# Fitting a helical minibinder to a YoaP-like domain

The YoaP-like domain-containing protein from Bacteroides fragilis posed a problem of mixed chemistry. Its site, built largely from loops, placed hydrophobic side chains among amides, charges and exposed backbone. A binder had to cover the greasy patches without stranding polar groups away from water. The complexes were computer models, and every outcome was a prediction drawn from them rather than a measurement.

Target sequence (possibly one domain of the protein): MPRFTERAKMLHIDNPELTIYYDAQCPFITQNIEQLKQYCDINEIPLSLTEVTTLAQAKDLPGVFNNYGVFYQGKFETVNLLDVEHLKRLLSKQ

Starting minibinder, 64 residues: SKEEIYEKYKKEVESMDFLPDEYKKLIIDSIKYQKKRMSEKPLEISAKYPLRFIRKYGSAFVEN

Structure prediction before any mutation:
Amino acid sequence: MPRFTERAKMLHIDNPELTIYYDAQCPFITQNIEQLKQYCDINEIPLSLTEVTTLAQAKDLPGVFNNYGVFYQGKFETVNLLDVEHLKRLLSKQ
Amino acid sequence: SKEEIYEKYKKEVESMDFLPDEYKKLIIDSIKYQKKRMSEKPLEISAKYPLRFIRKYGSAFVEN
Repeated sequence: MPRFTERAKMLHIDNPELTIYYDAQCPFITQNIEQLKQYCDINEIPLSLTEVTTLAQAKDLPGVFNNYGVFYQGKFETVNLLDVEHLKRLLSKQ
Repeated sequence: SKEEIYEKYKKEVESMDFLPDEYKKLIIDSIKYQKKRMSEKPLEISAKYPLRFIRKYGSAFVEN
């Protein structure tokens, strides 16, 4: 019976910044990341991005999420592509 | 149809015996979320990449 590793169950990180782990194979993820970079640069929102390109990187991920995972204030938020409306709501909750 | 695309990938995920049930549910729910937000063509393109990620990296999250 397969089960998650302990690292896969964490869903916490030390970085309080908006942080996205992603796999760039999907063109919609790539487009989303470019849009978020531009929006965050213009609006001076710190953004930490980590592309997953190796199995070793995947093993170090701070939780179980698929090809896209969003953290804010050290907490897991969503596996769904973050649009600007969702980003604004997320930031307003601090 | 979007329902046919969803059911196709749901069945593929369900057949992956090396995955814990909670990971299968995570993926299926994410595709279902995409189905609600996307028209058919974008969904057809987008929904296959969760499965590609699983095949490439899914072993990173599980232990025997």

The binder met the target mainly through its second and third helices, with help from a loop and its tail. Each candidate was compared with the template, the best design up to that point, beginning with the starting sequence. All changes were in the binder, and target residues are labelled as such.

## S30->Q/F61->Y

S30->Q/F61->Y was predicted to be very harmful, and no reliable pose emerged. In helix 3, F61 had rested against target A8, L61 and V64, a nonpolar setting that may suit a hydroxyl poorly. The longer glutamine could also have crowded target V79 and N80, which S30 in helix 2 only grazed.

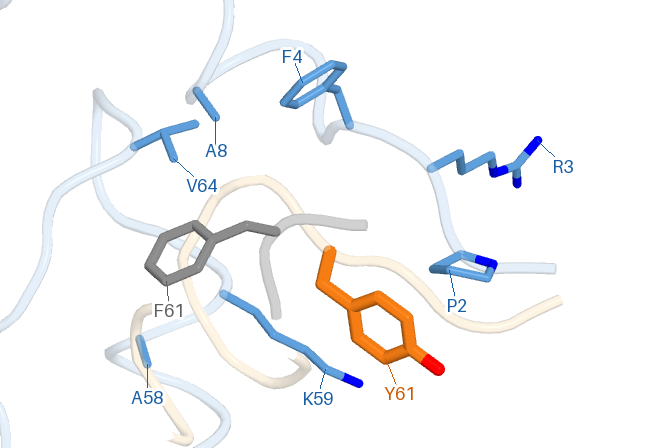
F61->Y near target F4, A8 and V64, with the old side chain gray, the new one orange and target residues blue. In every panel, a dashed line is a polar contact in that particular model; the text goes by what most predictions agree on, which may be fewer bonds.

## Y33->S/K56->S

The pair Y33->S/K56->S was expected to hurt badly. Y33 in helix 2 had leaned on target N80, while K56 in helix 3 only brushed target Q25 and L55. Two serines offered less surface and weaker helix propensity, but without a dependable pose the cause stayed open.

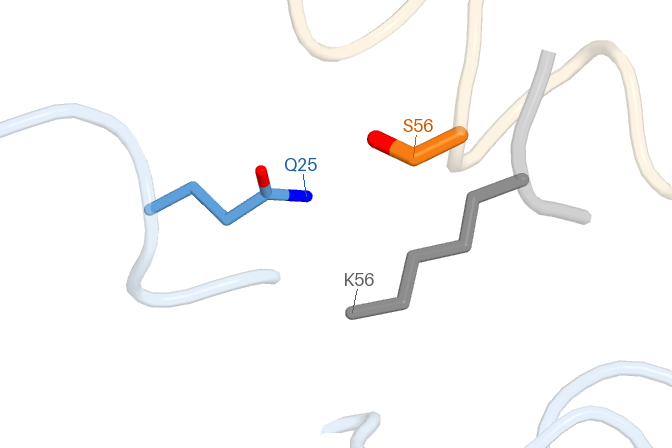
K56->S beside target Q25, with the candidate overlaid on the template's pose.

## L19->N/Y23->D

L19->N/Y23->D was predicted to be strongly harmful, leaving the binder's placement uncertain. Loop residue L19 had little target contact, but Y23 in helix 2 had covered target F4 and V64. A short, charged aspartate was probably a poor substitute against those hydrophobic groups.

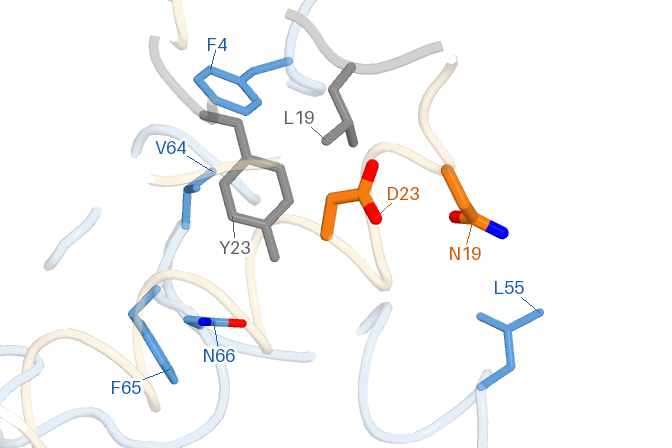
L19->N/Y23->D near target F4, V64 and F65, superimposed on the template's pose.

## I27->L/K56->E/A60->I

Together, I27->L/K56->E/A60->I were expected to hurt severely, and gave no convincing complex. A60 in helix 3 had sat against target A58 and K59, where isoleucine may have lacked room. The candidate also reshaped a helix 2 contact with target N66 at position 27 and reversed the charge at 56.

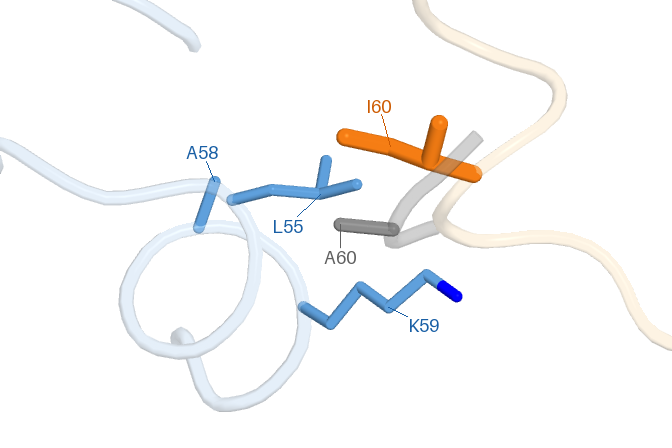
A60->I beside target L55, A58 and K59.

## Y23->Q/F53->W

Y23->Q/F53->W was predicted to be harmful. In helix 3, W53 kept phenylalanine's contacts with target D23, N66 and N67 and added target L61. Q23 retained target V64 but lost target F4, as did binder E22, while binder P20 left target P2 and R3. Looser coverage of the target's N-terminus may have outweighed the gains.

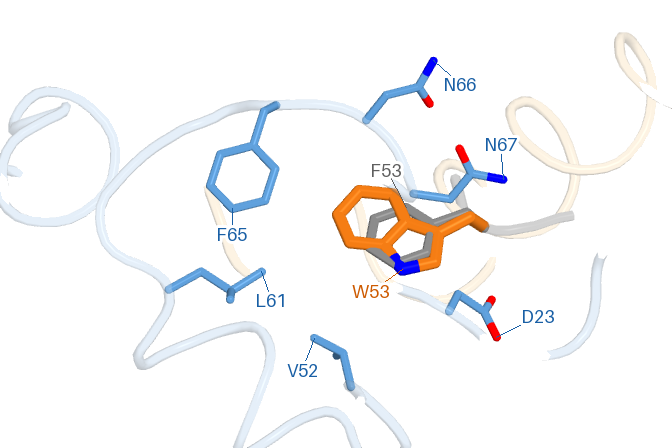
F53->W among target D23, L61, N66 and N67.

## Y49->I/F53->S/F61->M

With Y49->I/F53->S/F61->M, the changes were expected to hurt greatly, and the pose became unreliable. Helix 3 lost three rings at once: Y49 from target Q25, C26 and P27, F53 from the polar patch around target N66, and F61 from its hydrophobic seat. The replacements presumably could not reproduce those broad surfaces.

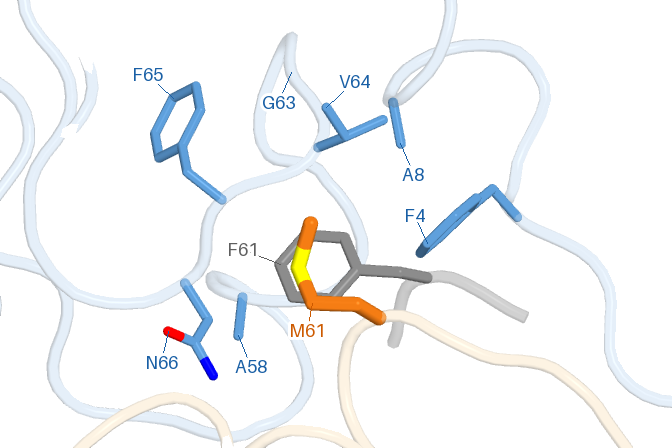
F61->M near target F4, A8 and V64.

## E44->L/V62->I/E63->D

E44->L/V62->I/E63->D was predicted to be harmless but no improvement, so the template stayed. Position 44 had no steady target contact before or after. In the tail, residue 62 switched from target R3 to P2. D63 lost glutamate's salt bridge to target R3 but kept the backbone hydrogen bond, suggesting that the salt bridge was dispensable.

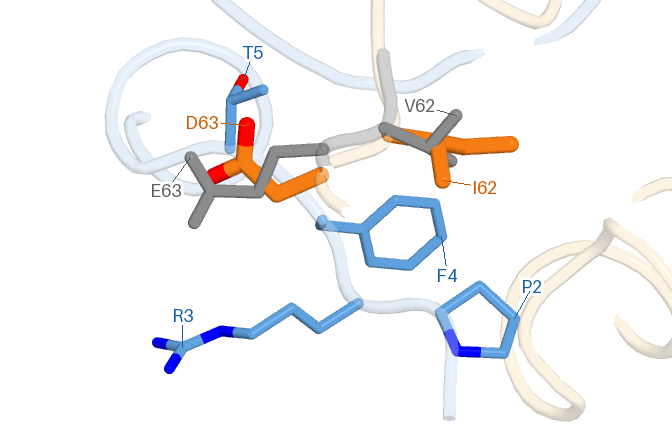
V62->I and E63->D along target P2, R3, F4 and T5.

## I45->S/F53->L/E63->Y

The combination I45->S/F53->L/E63->Y was predicted to be very harmful and yielded no trustworthy pose. Serine probably could not replace I45's hydrophobic contact from helix 3 to target F28, and leucine lacked F53's flat face. Tyrosine also removed the acid beside target R3, so blame could not be assigned singly.

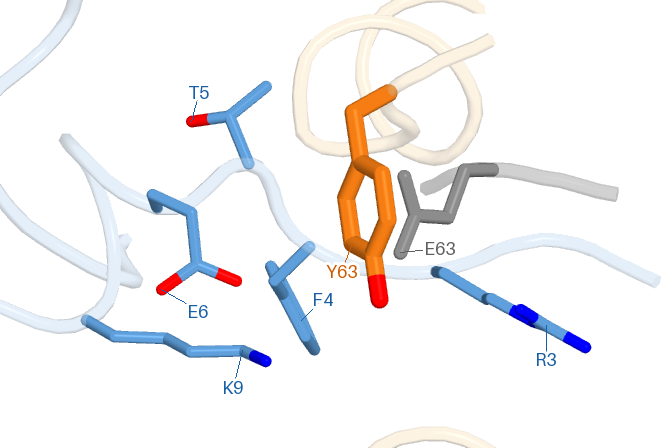
E63->Y near target R3, F4 and T5.

## Y23->R/L26->V/P42->V

Y23->R/L26->V/P42->V was expected to hurt. R23 kept tyrosine's partners and added a hydrogen bond to the backbone of target F65, and V42 still touched target F28. However, the shorter V26 in helix 2 reached only target V79, losing target V64 and F65. Binder F61 also left target V64, so thinner hydrophobic packing was a plausible cause.

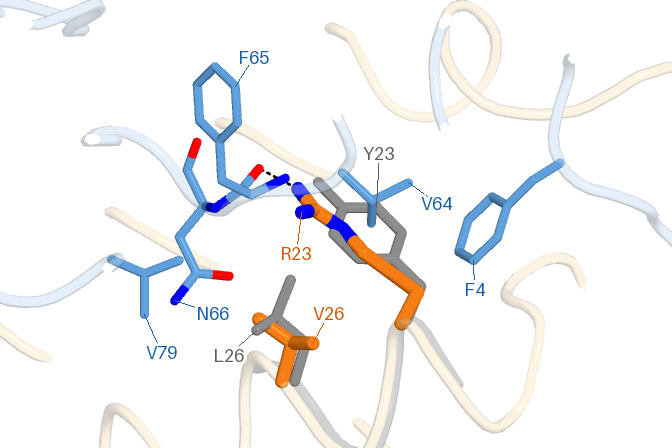
Y23->R and L26->V near target F4, V64, F65 and V79.

## L19->I/I45->V/F53->M

Though all three residues stayed hydrophobic, L19->I/I45->V/F53->M was predicted to be severely harmful. No pose could be trusted. Valine shortened the reach toward target F28, and methionine replaced a rigid ring near target N66 with a flexible chain, hinting that shape mattered as well as hydrophobicity.

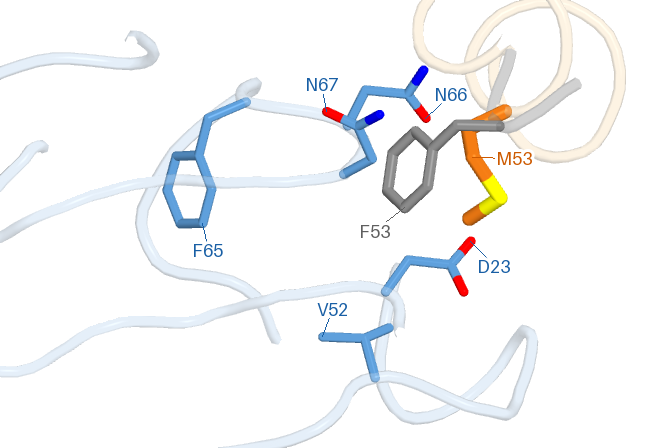
F53->M near target D23, N66 and N67.

## I27->T/P50->V

I27->T/P50->V was predicted to be very helpful and became the template. T27 kept isoleucine's contact with target N66 and added a hydrogen bond to it. V50 settled against that same asparagine, which proline had only skimmed, and removing proline may also have steadied helix 3. Elsewhere, binder Y23 gained a hydrogen bond to target F65's backbone, and binder S30 one to target N80. Neither change was tested alone.

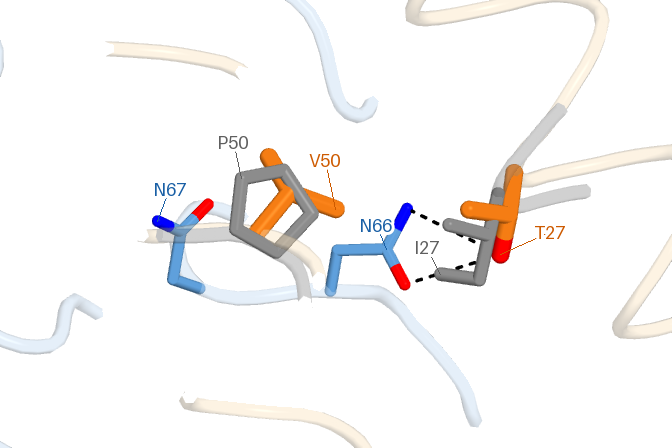
I27->T and P50->V beside target N66 and N67.

## E22->Q/Y23->T

Against this new template, E22->Q/Y23->T was expected to hurt. Both helix 2 residues lost target F4, and binder P20 lost target P2 and R3. T23 hydrogen-bonded to the backbone of target V64 rather than F65, which apparently did not compensate for the missing packing.

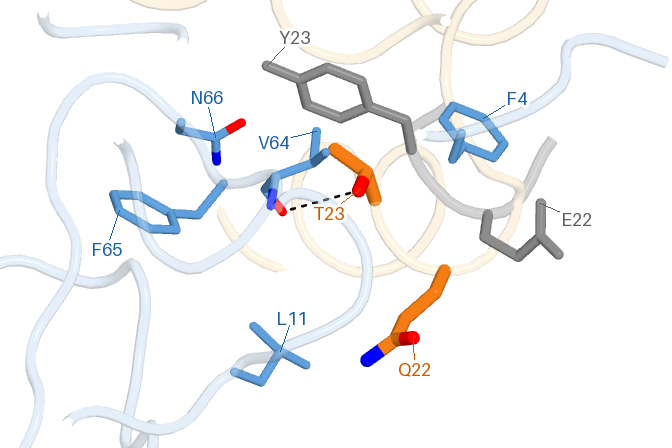
E22->Q and Y23->T near target F4, L11, V64 and F65.

## P20->R/Y23->F

P20->R/Y23->F was predicted to be harmful. Loop residue P20 had spanned target P2, R3 and F4, whereas arginine kept only the last. F23 touched target V64 and F65 but lost target F4 and, having no hydroxyl, the hydrogen bond to target backbone. Either change could have been responsible.

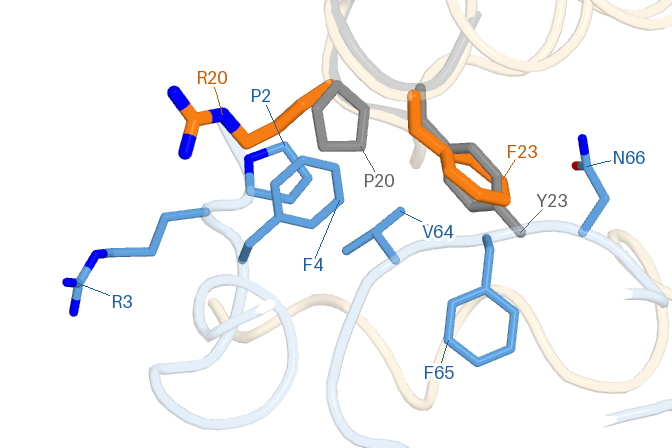
P20->R and Y23->F near target P2, R3, F4, V64 and F65.

## L19->S/E22->D/F53->M

L19->S/E22->D/F53->M was expected to hurt substantially. S19 and D22 kept their predecessors' contacts, and M53 retained phenylalanine's while adding target Q25. Nearby, binder Y57 traded its hydrogen bond to target T53's backbone for one to target D23, and binder I54 left target N66. Helix 3 may have sat differently, but the contacts did not explain so large a loss.

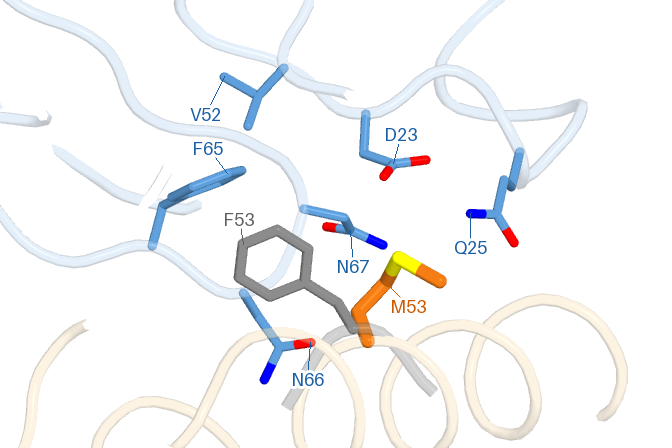
F53->M among target D23, Q25, N66 and N67.

## S30->N/E63->D

S30->N/E63->D was predicted to be harmless, bringing no gain, and was not kept. N30 hydrogen-bonded to target N66 instead of N80 and touched target V79, seemingly an even exchange. D63 again preserved the backbone hydrogen bond to target R3.

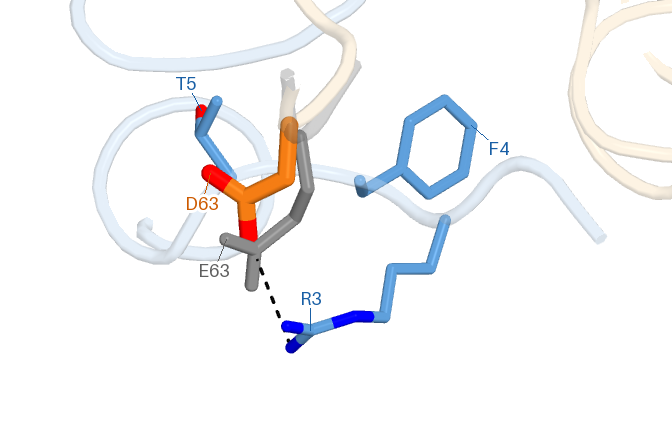
E63->D beside target R3, F4 and T5.

## S46->A/I54->E

In helix 3, S46->A/I54->E was expected neither to help nor to hurt, leaving the template in place. A46 made firmer contact with target F28 than serine had, while E54 largely gave up isoleucine's contact with target N66. The effects may have cancelled, or both may have been small.

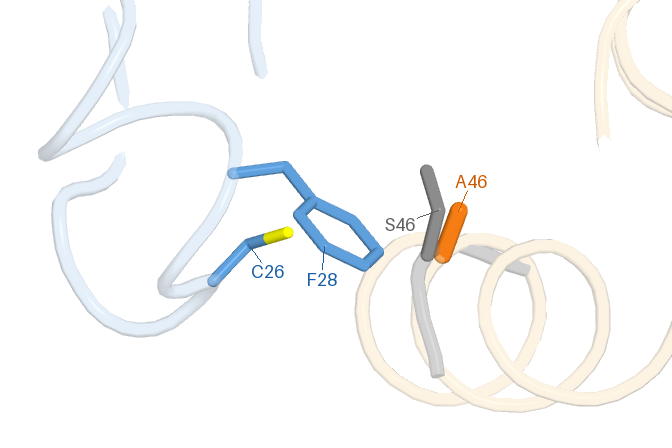
S46->A near target C26 and F28.

## P42->S/Y49->H/I54->K

P42->S/Y49->H/I54->K was predicted to be helpful, and all three changes entered the template. S42 still touched target F28, and H49 kept target Q25 and C26 while losing P27. K54 replaced nonpolar contact with a hydrogen bond to target N66. Binder S30 also bonded to that asparagine as T27's bond disappeared, and binder R52 reached target Q25. Better pairing with the target's amides may explain the gain.

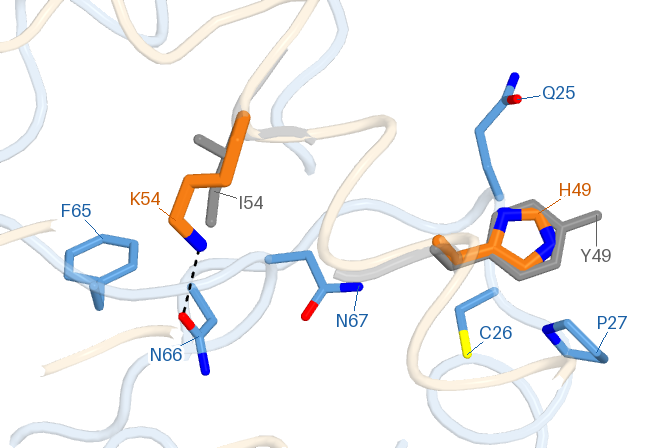
Y49->H and I54->K near target Q25, C26, P27 and N66.

## E22->F/Y33->N/S46->F

E22->F/Y33->N/S46->F was expected to hurt. F22 and N33 kept their contacts with target F4 and N80, respectively, but F46 touched target L81 instead of F28, perhaps because it was too bulky for serine's place. Binder S30 lost its hydrogen bond to target N80, and a new salt bridge from binder R37 to target D83 did not rescue the candidate.

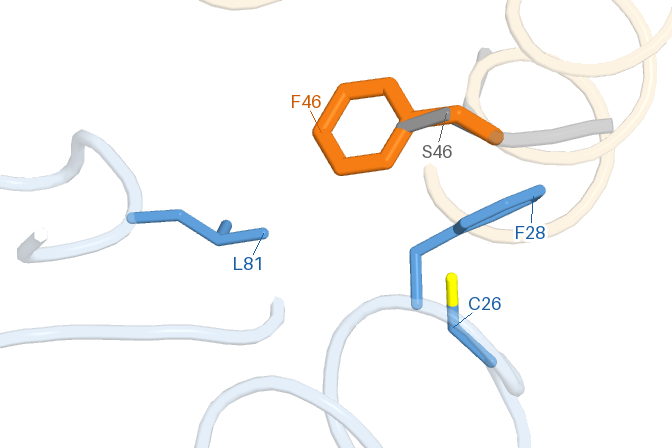
S46->F near target C26, F28 and L81.

## What the target favored

The best design carried I27->T/P50->V and P42->S/Y49->H/I54->K. Together they were predicted to be very helpful relative to the start, and the modelled interface was confident.

Final sequence: SKEEIYEKYKKEVESMDFLPDEYKKLTIDSIKYQKKRMSEKSLEISAKHVLRFKRKYGSAFVEN

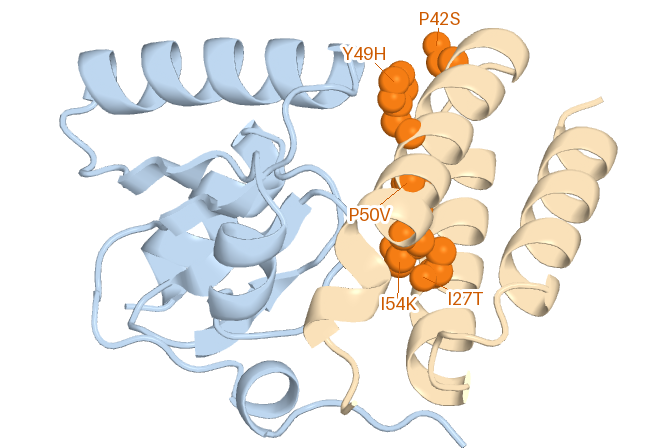
The final complex, with the target pale blue, the binder pale orange and the changed side chains as orange spheres.

The predictions favored keeping aromatic rings at binder positions 23, 53 and 61. Y23 covered target F4 and V64 while bonding to target backbone, F53 lay against target D23, N66 and N67, and F61 filled the hydrophobic patch around target A8 and L61. Every candidate that replaced one of these fared worse, though always alongside other changes. Y57, never varied, made broad contact from target V52 to A58. P20, L26 and I45 supplied further nonpolar packing.

Around target N66 and N80, the models favored hydrogen-bonding side chains such as S30 and K54, with T27 and V50 close by. Histidine served at 49, and either glutamate or aspartate at 63, where the backbone made the lasting bond. The predictions argued against stripping cover from target F4 and V64, and, more tentatively, against proline at 50 or bulky side chains at 46 and 60.